The starting design was a 120-residue nanobody (VHH) that sat against the uncharacterized protein AF_1994 of Archaeoglobus fulgidus using all three of its CDR loops. Every structure and outcome described here came from computation and not from experiment.

Target sequence: SVTVGHTTVYYTNVPDAKAEVLAGYLQEEFGFTSDTDILLSMSGNEYEVRIPSSYSSPSEVEESFKVYFALLASRVSEEVFFGSPVKLVLVTHQNDELFAVKNQYSFEKAGRVFVYFKGVDREQAFNLANYLESLVGENYDWDVIFEQSEGVYHVVPFVGINDASELTPEMENSYQSMATELEDVLGGDVVVHLVNFEGYEVAAFEG

Starting nanobody sequence: QGQLVESGGGLVQPGGSLRLSCADAGSTYSSYYMAWYRQAPGKERELVARITSGDSTNYADFVKGRFTISRDNAKSTLYLQMNSLKPEDTAMYYCARVKYSGSSFGYDYWGQGTRVTVSA

This is the structural model for those sequences.
């Protein structure tokens, strides 16, 4: 095993160095203050990371946490395992499976703007992250999905409203301006889709 | 820098009231919820109340109508009005910018906290 702070990784079929990086990453991500045991294994080309929680059953796991956990899988894949396939498994303290996800995106960042991307160039994801950071500053938390489909760039920022009825004129103006500007930044047609933290779309703006 | 600064804590008798404040600059991009959490000594932090950028609110079950989260956009300030206080409400209270709600994980950005003590 390997320990960083309160995070101990027990591992099989994985190099010591990768287990140590994972321990450090999860310690920083979660800030564990009580000793926490992570199980790490590899089968084929897929890393499996089992992360304990205080949940007792699958129904206790909030939809918004599932969205977070799915994005975290992509960050762990990129930041710890150099883009390798990763399965994150949320478990009870008795190691019973509650919820599992696999990474679906590559990952780029600028400050605390996190861009999860698929089907686009890493340079474009980097340009998007920098553009968004220039709007909000380096300490502004923002998760954004970035994809391309049928020649259109889809930029999907997460927002802190539950549904379309909470959308203000100021938000509408700001996101419409963003959609228009992003066509120059990305070099093509853009749609900006606002999603809430449960993953439901609440508005869309064409560039 | 978007630093969160809590105030308004103190010592109060059971049944009393306090209003907590948190200074935070809002954003037109609305990329997070605002929330109050609390932590009693030796216990885990727990959600007290959460408010969206459109003023929709959620409260922990233990609140039972005693607390109200609100915000004044003109003053860039988040509030927690705490009424009918009980000794079990004794804790450090934290303002937070919150994304994905999770009982065990997912804290984004925190203030330093303000102490509330409810004693007979």
């Amino acid at each position: 095993s390997v320990t960083v702070g309160h995070t101990t990784v027990y591992y099989t079929n994985v190099p010591d160095a990768k287990a140590e990086v994972l321990a450090g990453y999860l310690q920083e991500e979660f800030g564990f203050t009580s000793d926490t045991d992570i199980l790490l294994s590899m089968s084929g080309n897929e890393y499996e990371v089992r992360i304990p929680s205080s949940y007792s059953s699958p129904s206790e796991v909030e939809e918004s946490f599932k969205v977070y956990f799915a994005l975290l899988a992509s960050r762990v894949s990129e930041e710890v395992f150099f883009g390798s396939p990763v399965k994150l498994v949320l478990v009870t303290h008795q190691n019973d499976e509650l919820f599992a996800v696999k990474n679906q995106y590559s990952f780029e960042k600028a400050g605390r703007v996190f861009v999860y991307f698929k089907g686009v160039d890493r340079e474009q994801a980097f340009n998007l992250a920098n553009y968004l950071e220039s709007l909000v500053g380096e300490n502004y938390d923002w998760d954004v999905i970035f994809e391309q489909s049928e020649g259109v760039y889809h930029v999907v920022p997460f927002v802190g409203i539950n549904d379309a009825s909470e959308l203000t004129p100021e938000m509408e103006n700001s996101y419409q301006s963003m959609a228009t500007e992003l066509e120059d930044v990305l070099g093509g047609d853009v749609v900006v889709h606002l999603v809430n933290f449960e993953g439901y779309e609440v508005a869309a703006f064409e560039g | 820098q978007g630093q969160l600064v809590e105030s308004g804590g103190g010592l109060v008798q059971p049944g009393g009231s306090l209003r907590l404040s948190c200074a935070d600059a809002g954003s037109t991009y609305s990329s997070y919820y605002m929330a109050w959490y609390r932590q009693a000594p030796g216990k885990e932090r727990e959600l007290v109340a959460r408010i969206t950028s459109g003023d929709s609110t959620n409260y922990a079950d233990f609140v039972k109508g005693r607390f109200t989260i609100s915000r004044d956009n003109a003053k860039s300030t988040l509030y927690l009005q705490m009424n009918s206080l009980k000794p079990e409400d004794t804790a450090m209270y934290y303002c937070a910018r919150v994304k994905y709600s999770g009982s065990s994980f997912g804290y984004d950005y925190w203030g330093q906290g303000t102490r509330v003590t409810v004693s007979a």

Residues are numbered sequentially along each chain, not by an antibody scheme. In CDR1, Tyr29 lay in a largely hydrophobic pocket formed by the target's Leu135, Val136, Trp142, Ser174, Tyr175 and Met178, while the binder's Ser30 and Ser31 hydrogen-bonded to target Tyr140. In CDR2, Ser53 paired backbones with target Gly160, and Thr52 and Ser56 of the same loop bonded to target Glu166. In CDR3, Lys99 and Tyr100 engaged target Asp143, and the binder's Phe105 rested among the target's Phe30, Phe32 and Phe65. Each variant was made from the best nanobody so far, called the baseline.

Y29F+K99R+S104K left predicted binding about the same. Phe29 kept the pocket contacts of the tyrosine, and Arg99 kept the salt bridge to target Asp143. Binder Ser104 had only grazed target Ser54, whereas lysine made a backbone hydrogen bond to it and also lay against target Tyr55. These added contacts brought no net benefit, and the starting design remained the baseline.

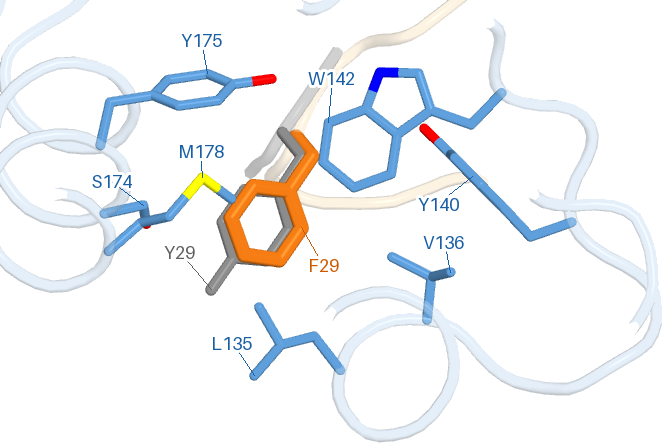
Y29F, with the old side chain in gray, the new one in orange, and target residues including Leu135, Trp142 and Tyr175 in blue. Dashes in these pictures mark polar contacts in a single prediction; the text follows the consensus of the predictions, so the two can differ.

With Y29F+S30A+K99R, predicted affinity was essentially unchanged, and the baseline stayed. Binder Ser30 had bonded to the target's Tyr140 and Gly160 through its backbone, so alanine could do the same while still touching target Met171. The other two changes also preserved their contacts.

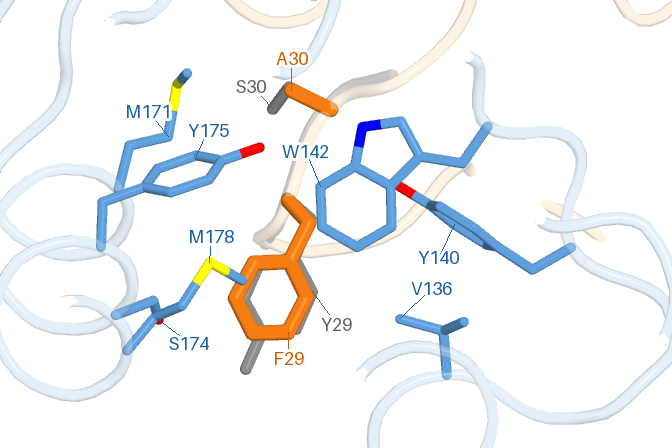
Y29F and S30A beside target Tyr140, Trp142, Met171 and Tyr175.

G54R made predicted binding far weaker. The binder's Gly54 had lain just within reach of target Ile161 and Glu166, and with arginine there the nanobody could no longer be placed reliably. This CDR2 turn may have lacked room for a long side chain, or needed a backbone shape that glycine adopts most easily.

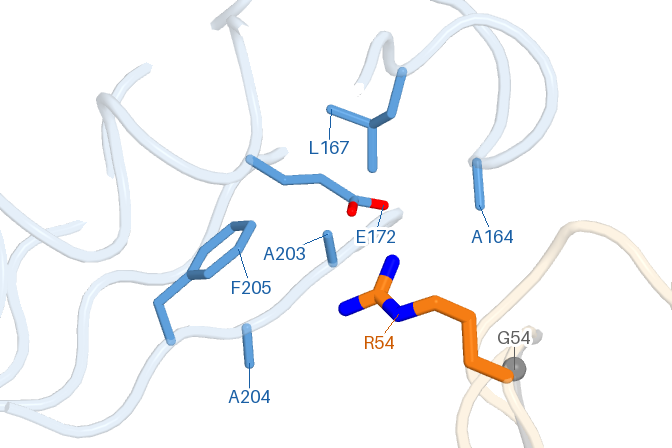
G54R, with the old binder laid onto the new pose, near target Leu167, Glu172 and Phe205.

K99R alone was predicted to boost binding and became the baseline. Like lysine, arginine lay against target Asp141 and Phe197 and formed a salt bridge with target Asp143, so no new contact explained the gain. Its flat guanidinium group may have fitted the carboxylate and the aromatic ring better. In hindsight, the accompanying changes had probably cancelled this benefit in the earlier variants.

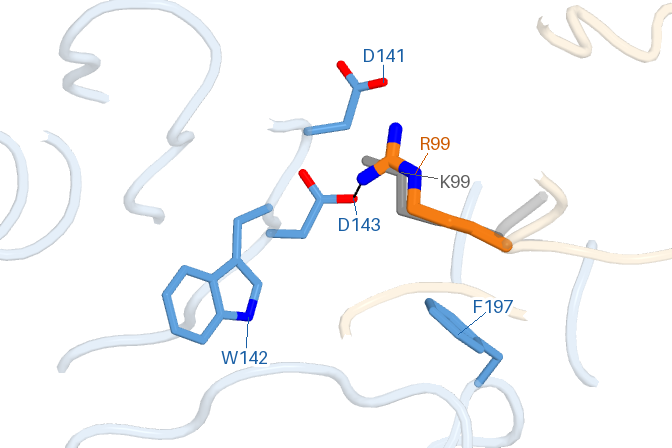
K99R among target Asp141, Trp142, Asp143 and Phe197.

Y29F+Y33W was a far poorer predicted binder, with no dependable placement on the target. The binder's Tyr33 had rested on target Gly160 and Phe197 and hydrogen-bonded to target Asn162. Tryptophan is bulkier and lacks the hydroxyl, which made it a plausible cause, although its effect was not separated from that of Y29F.

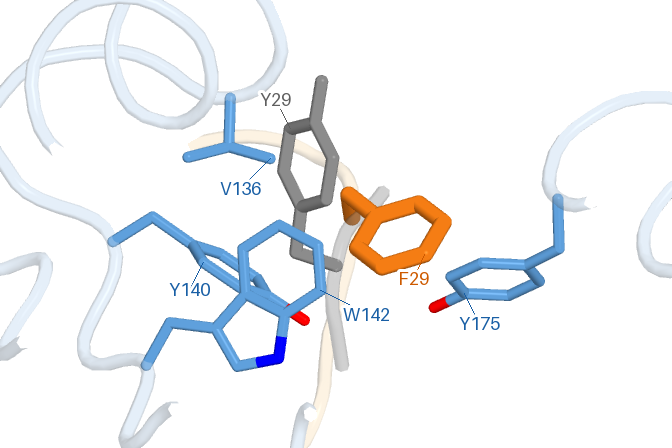
Y29F, with the old binder superimposed on the new pose, beside target Val136, Tyr140, Trp142 and Tyr175.

For Y29F+S101P, predicted affinity fell sharply. The binder's Ser101 had made a backbone hydrogen bond to target Ser64, but the variant gave no trustworthy complex to compare. Proline restricts the backbone and could have altered CDR3, yet this result alone could not show which change was responsible.

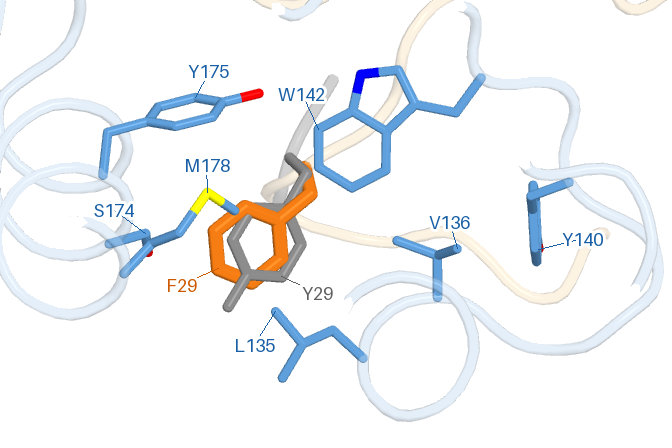
Y29F amid target Leu135, Val136, Trp142 and Met178.

S101P+Y107T was predicted to bind more tightly, and both changes joined K99R in the baseline. Pro101 kept the backbone bond to target Ser64 and added packing against that serine and target Phe197. Binder Tyr107 had hardly reached target Glu29, while the smaller threonine settled against target Tyr68. Either change could have supplied the gain, but proline was evidently acceptable at position 101 in this setting.

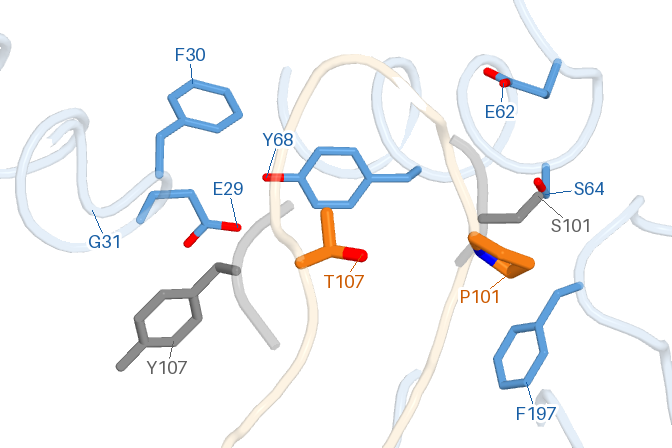
S101P and Y107T with target Glu29, Ser64, Tyr68 and Phe197.

T28I+Y29M+G102K was predicted to diminish binding greatly, and no reliable pose emerged. The changes removed the Thr28 hydroxyl that had bonded to target Ser174, replaced the ring in the CDR1 pocket with a flexible chain, and put lysine where glycine had sat near target Tyr55 and Glu62. Any of these might have unsettled the interface.

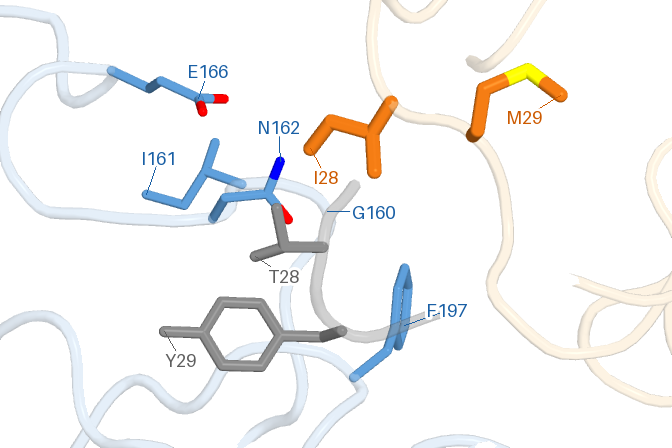
Y29M and T28I, with the old binder laid onto the new pose, near target Gly160, Asn162, Glu166 and Phe197.

Y29F+S104R+T107Y gave much weaker predicted binding. In the baseline, binder Ser104 had contacted target Tyr55, and binder Thr107 had leaned on target Tyr68. Restoring the large tyrosine may have crowded the proline-containing loop, but the modelled complex was too uncertain to assign a cause.

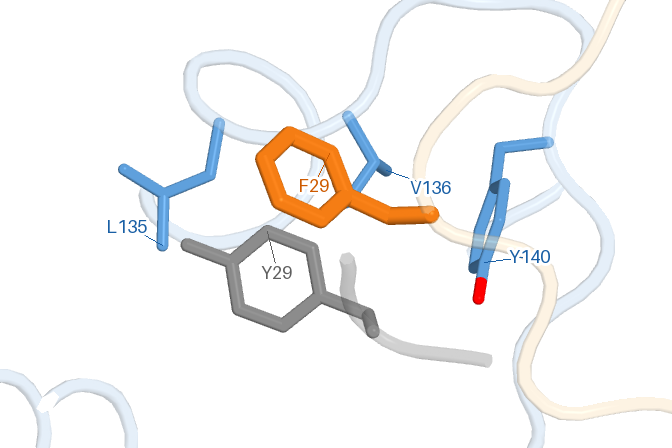
Y29F, with the old binder overlaid on the new pose, next to target Leu135, Val136 and Tyr140.

Y29F+P101S lowered predicted affinity by a large margin. Phe29 still occupied its pocket, but returning to serine gave up the proline's packing against target Ser64 and Phe197. The neighboring binder residue, Tyr100, also lost touch with target Val67 and Phe158. This suggested that proline helped position Tyr100, though Y29F may have shared in the loss.

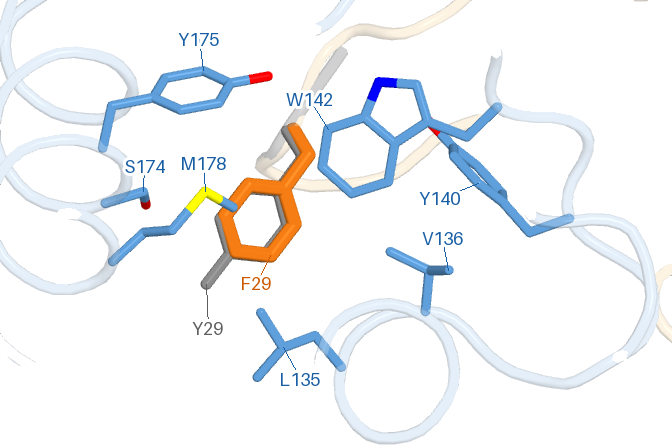
Y29F surrounded by target Leu135, Tyr140, Trp142 and Tyr175.

T28P+G102S+S103G was a slightly better predicted binder and was carried forward. Pro28 traded the hydrogen bond to target Ser174 for packing against target Glu170. In CDR3, Ser102 bonded to target Tyr55 and touched target Phe65, where glycine had offered little. Binder Gly103 gave up a side-chain bond to target Glu62 but kept the backbone one. Nearby, binder Ser104 gained a bond to target Ser54, and binder Thr107 left target Tyr68. The small gain was consistent with this mix of trades.

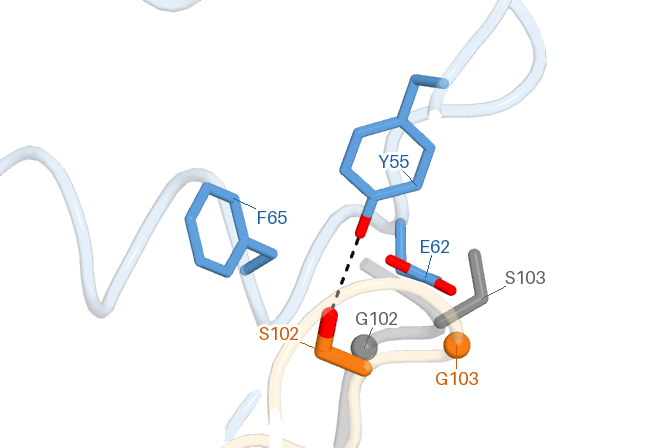
G102S and S103G beside target Tyr55, Glu62 and Phe65.

Y29F+S104R made no appreciable difference to predicted binding and was not kept. Like the serine before it, Arg104 contacted target Ser54 and Tyr55, and it also reached target Glu60 to form a salt bridge. Meanwhile, binder Tyr100 lost its packing against target Asp143. An attractive new charge pair did not guarantee a better variant overall.

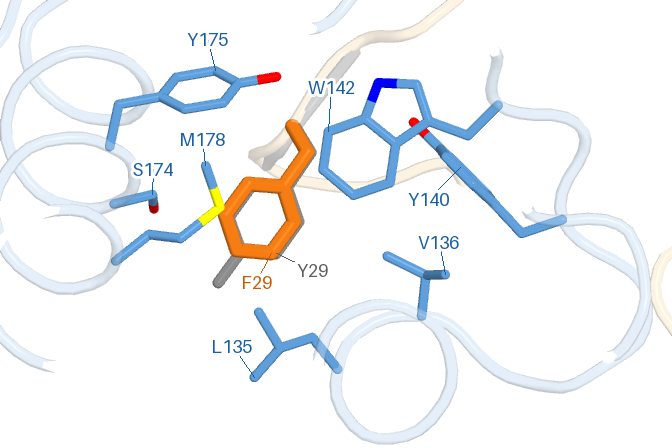
Y29F with target Val136, Trp142, Ser174 and Tyr175.

G54K was predicted to bind far more weakly. Lysine reached target Glu166 and Thr168, making more contact than glycine had, but its neighbors paid for it. Binder Ser53 lost its backbone pairing with target Gly160, binder Ser56 lost a hydrogen bond to target Glu166, and binder Tyr32 came away from target Tyr140. Together with G54R, this implied that a long, basic side chain disturbed the CDR2 turn despite the acidic residue nearby.

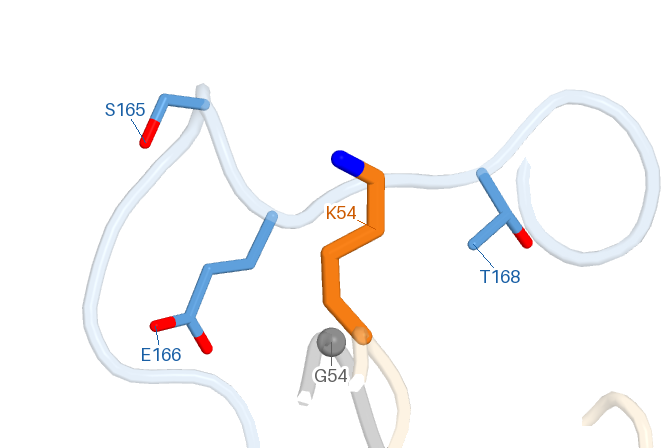
G54K next to target Ser165, Glu166 and Thr168.

With S104R+G106T, predicted affinity rose slightly, and the pair entered the baseline. Arg104 retained the serine's hydrogen bonds to target Ser54 and added the salt bridge to target Glu60. Binder Gly106 had had no steady partner, and threonine only brushed target Glu29 and Phe30, but binder Thr107 regained its contact with target Tyr68. The salt bridge was a plausible contributor, although neither change was tested alone.

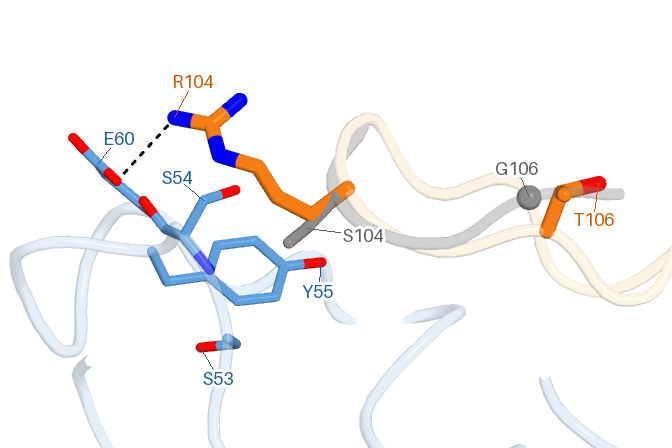
S104R and G106T with target Ser53, Ser54, Tyr55 and Glu60.

S27D+Y29F+G103D was predicted to bind about as well as the baseline, which stayed in place. Asp27 hydrogen-bonded to target Tyr140, which serine had simply touched, and binder Phe29 gained contact with that tyrosine while losing target Met178. Binder Asp103 kept the backbone bond to target Glu62 but brought a negative charge close to it. Repulsion there may have offset any benefit in CDR1.

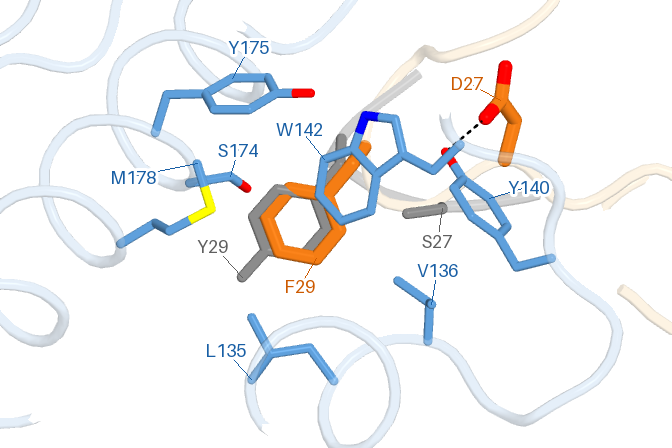
Y29F and S27D near target Tyr140, Trp142, Tyr175 and Met178.

R99F caused a steep fall in predicted affinity. Phenylalanine lay against target Tyr140 and Asp141, but the salt bridge to target Asp143 and the contact with target Phe197 were gone. The nanobody shifted, and its Tyr100 lost packing against target Val67 and Tyr68 while picking up other hydrogen bonds. Since lysine and arginine had both held the original pose, a positive charge here probably helped anchor CDR3.

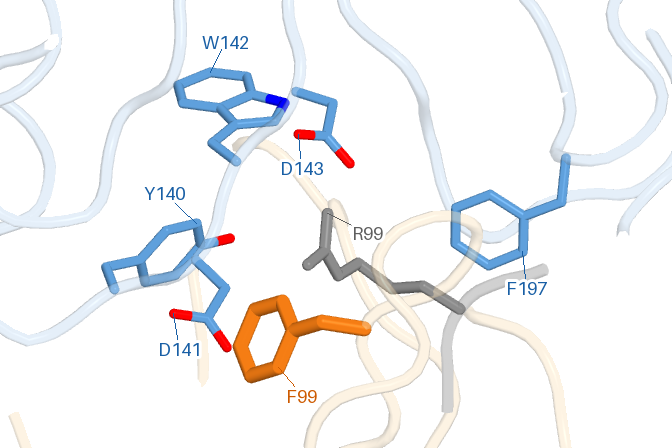
R99F among target Tyr140, Asp141, Asp143 and Phe197.

S27D+Y29F+S102T was a poorer predicted binder. Asp27 again bonded to target Tyr140, and binder Phe29 stayed in its pocket. Binder Thr102 touched target Glu62 and Phe65 but lacked the serine's hydrogen bond to target Tyr55, and binder Phe105 lost contact with target Phe32. New polar contacts elsewhere did not compensate. The same CDR1 changes had appeared in a neutral variant, so suspicion fell on threonine's extra methyl group, though it was not isolated.

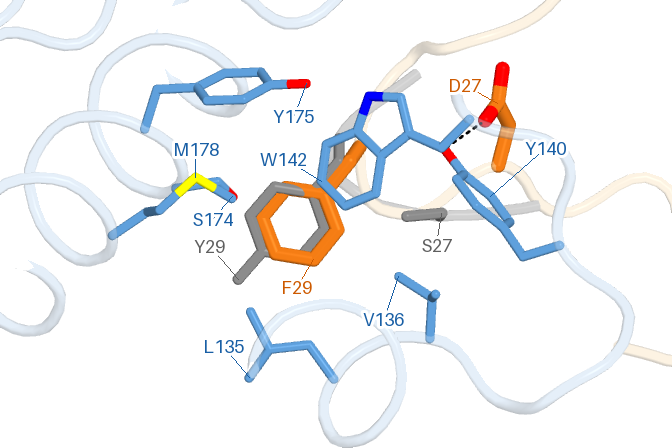
Y29F and S27D alongside target Leu135, Tyr140, Trp142 and Ser174.

The best design overall carried T28P+K99R+S101P+G102S+S103G+S104R+G106T+Y107T. Its predicted binding was far stronger than that of the starting nanobody, and its interface was modelled with confidence.

Final nanobody sequence: QGQLVESGGGLVQPGGSLRLSCADAGSPYSSYYMAWYRQAPGKERELVARITSGDSTNYADFVKGRFTISRDNAKSTLYLQMNSLKPEDTAMYYCARVRYPSGRFTTDYWGQGTRVTVSA

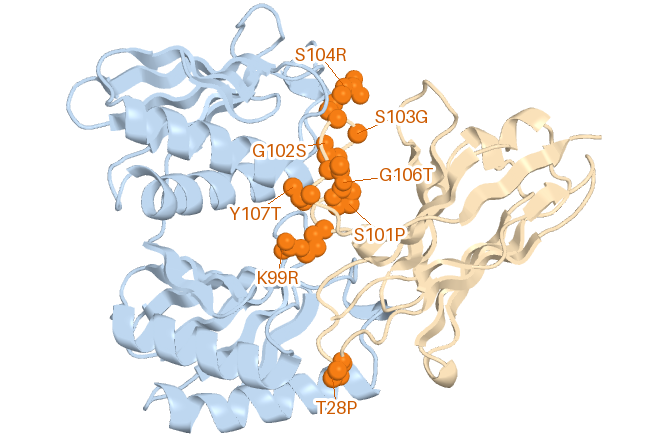
The whole final complex, with the target in pale blue, the binder in pale orange, and side chains that differ from the start as orange spheres.

Taken together, the predictions favored a binder that kept most of its CDR1 and CDR2 contacts and refined CDR3. In CDR1, that meant an aromatic ring at position 29 for the pocket around target Trp142, small residues at 30 and 31 bonding to target Tyr140, and tyrosine at 33 reaching target Asn162. Tyrosine was the safer choice at 29: phenylalanine made similar contacts and was never tested alone, but no variant containing it improved on its baseline. In CDR2, the predictions favored glycine at 54, with the hydroxyls at 52 and 56 left in place facing target Glu166.

In CDR3, the clearest predicted preference was a positive charge at 99 opposite target Asp143, with arginine ahead of lysine. The binder's Tyr100 and Phe105, which were never varied, supplied broad aromatic packing. Around them, the favored combination was proline at 101, serine at 102, glycine at 103, arginine at 104 facing target Glu60, and threonines at 106 and 107, all supported only by grouped changes. The predictions argued most directly against long, basic side chains at 54 and against replacing the charge at 99 with an aromatic ring, and more tentatively against methionine at 29, tryptophan at 33 and residues larger than serine at 102.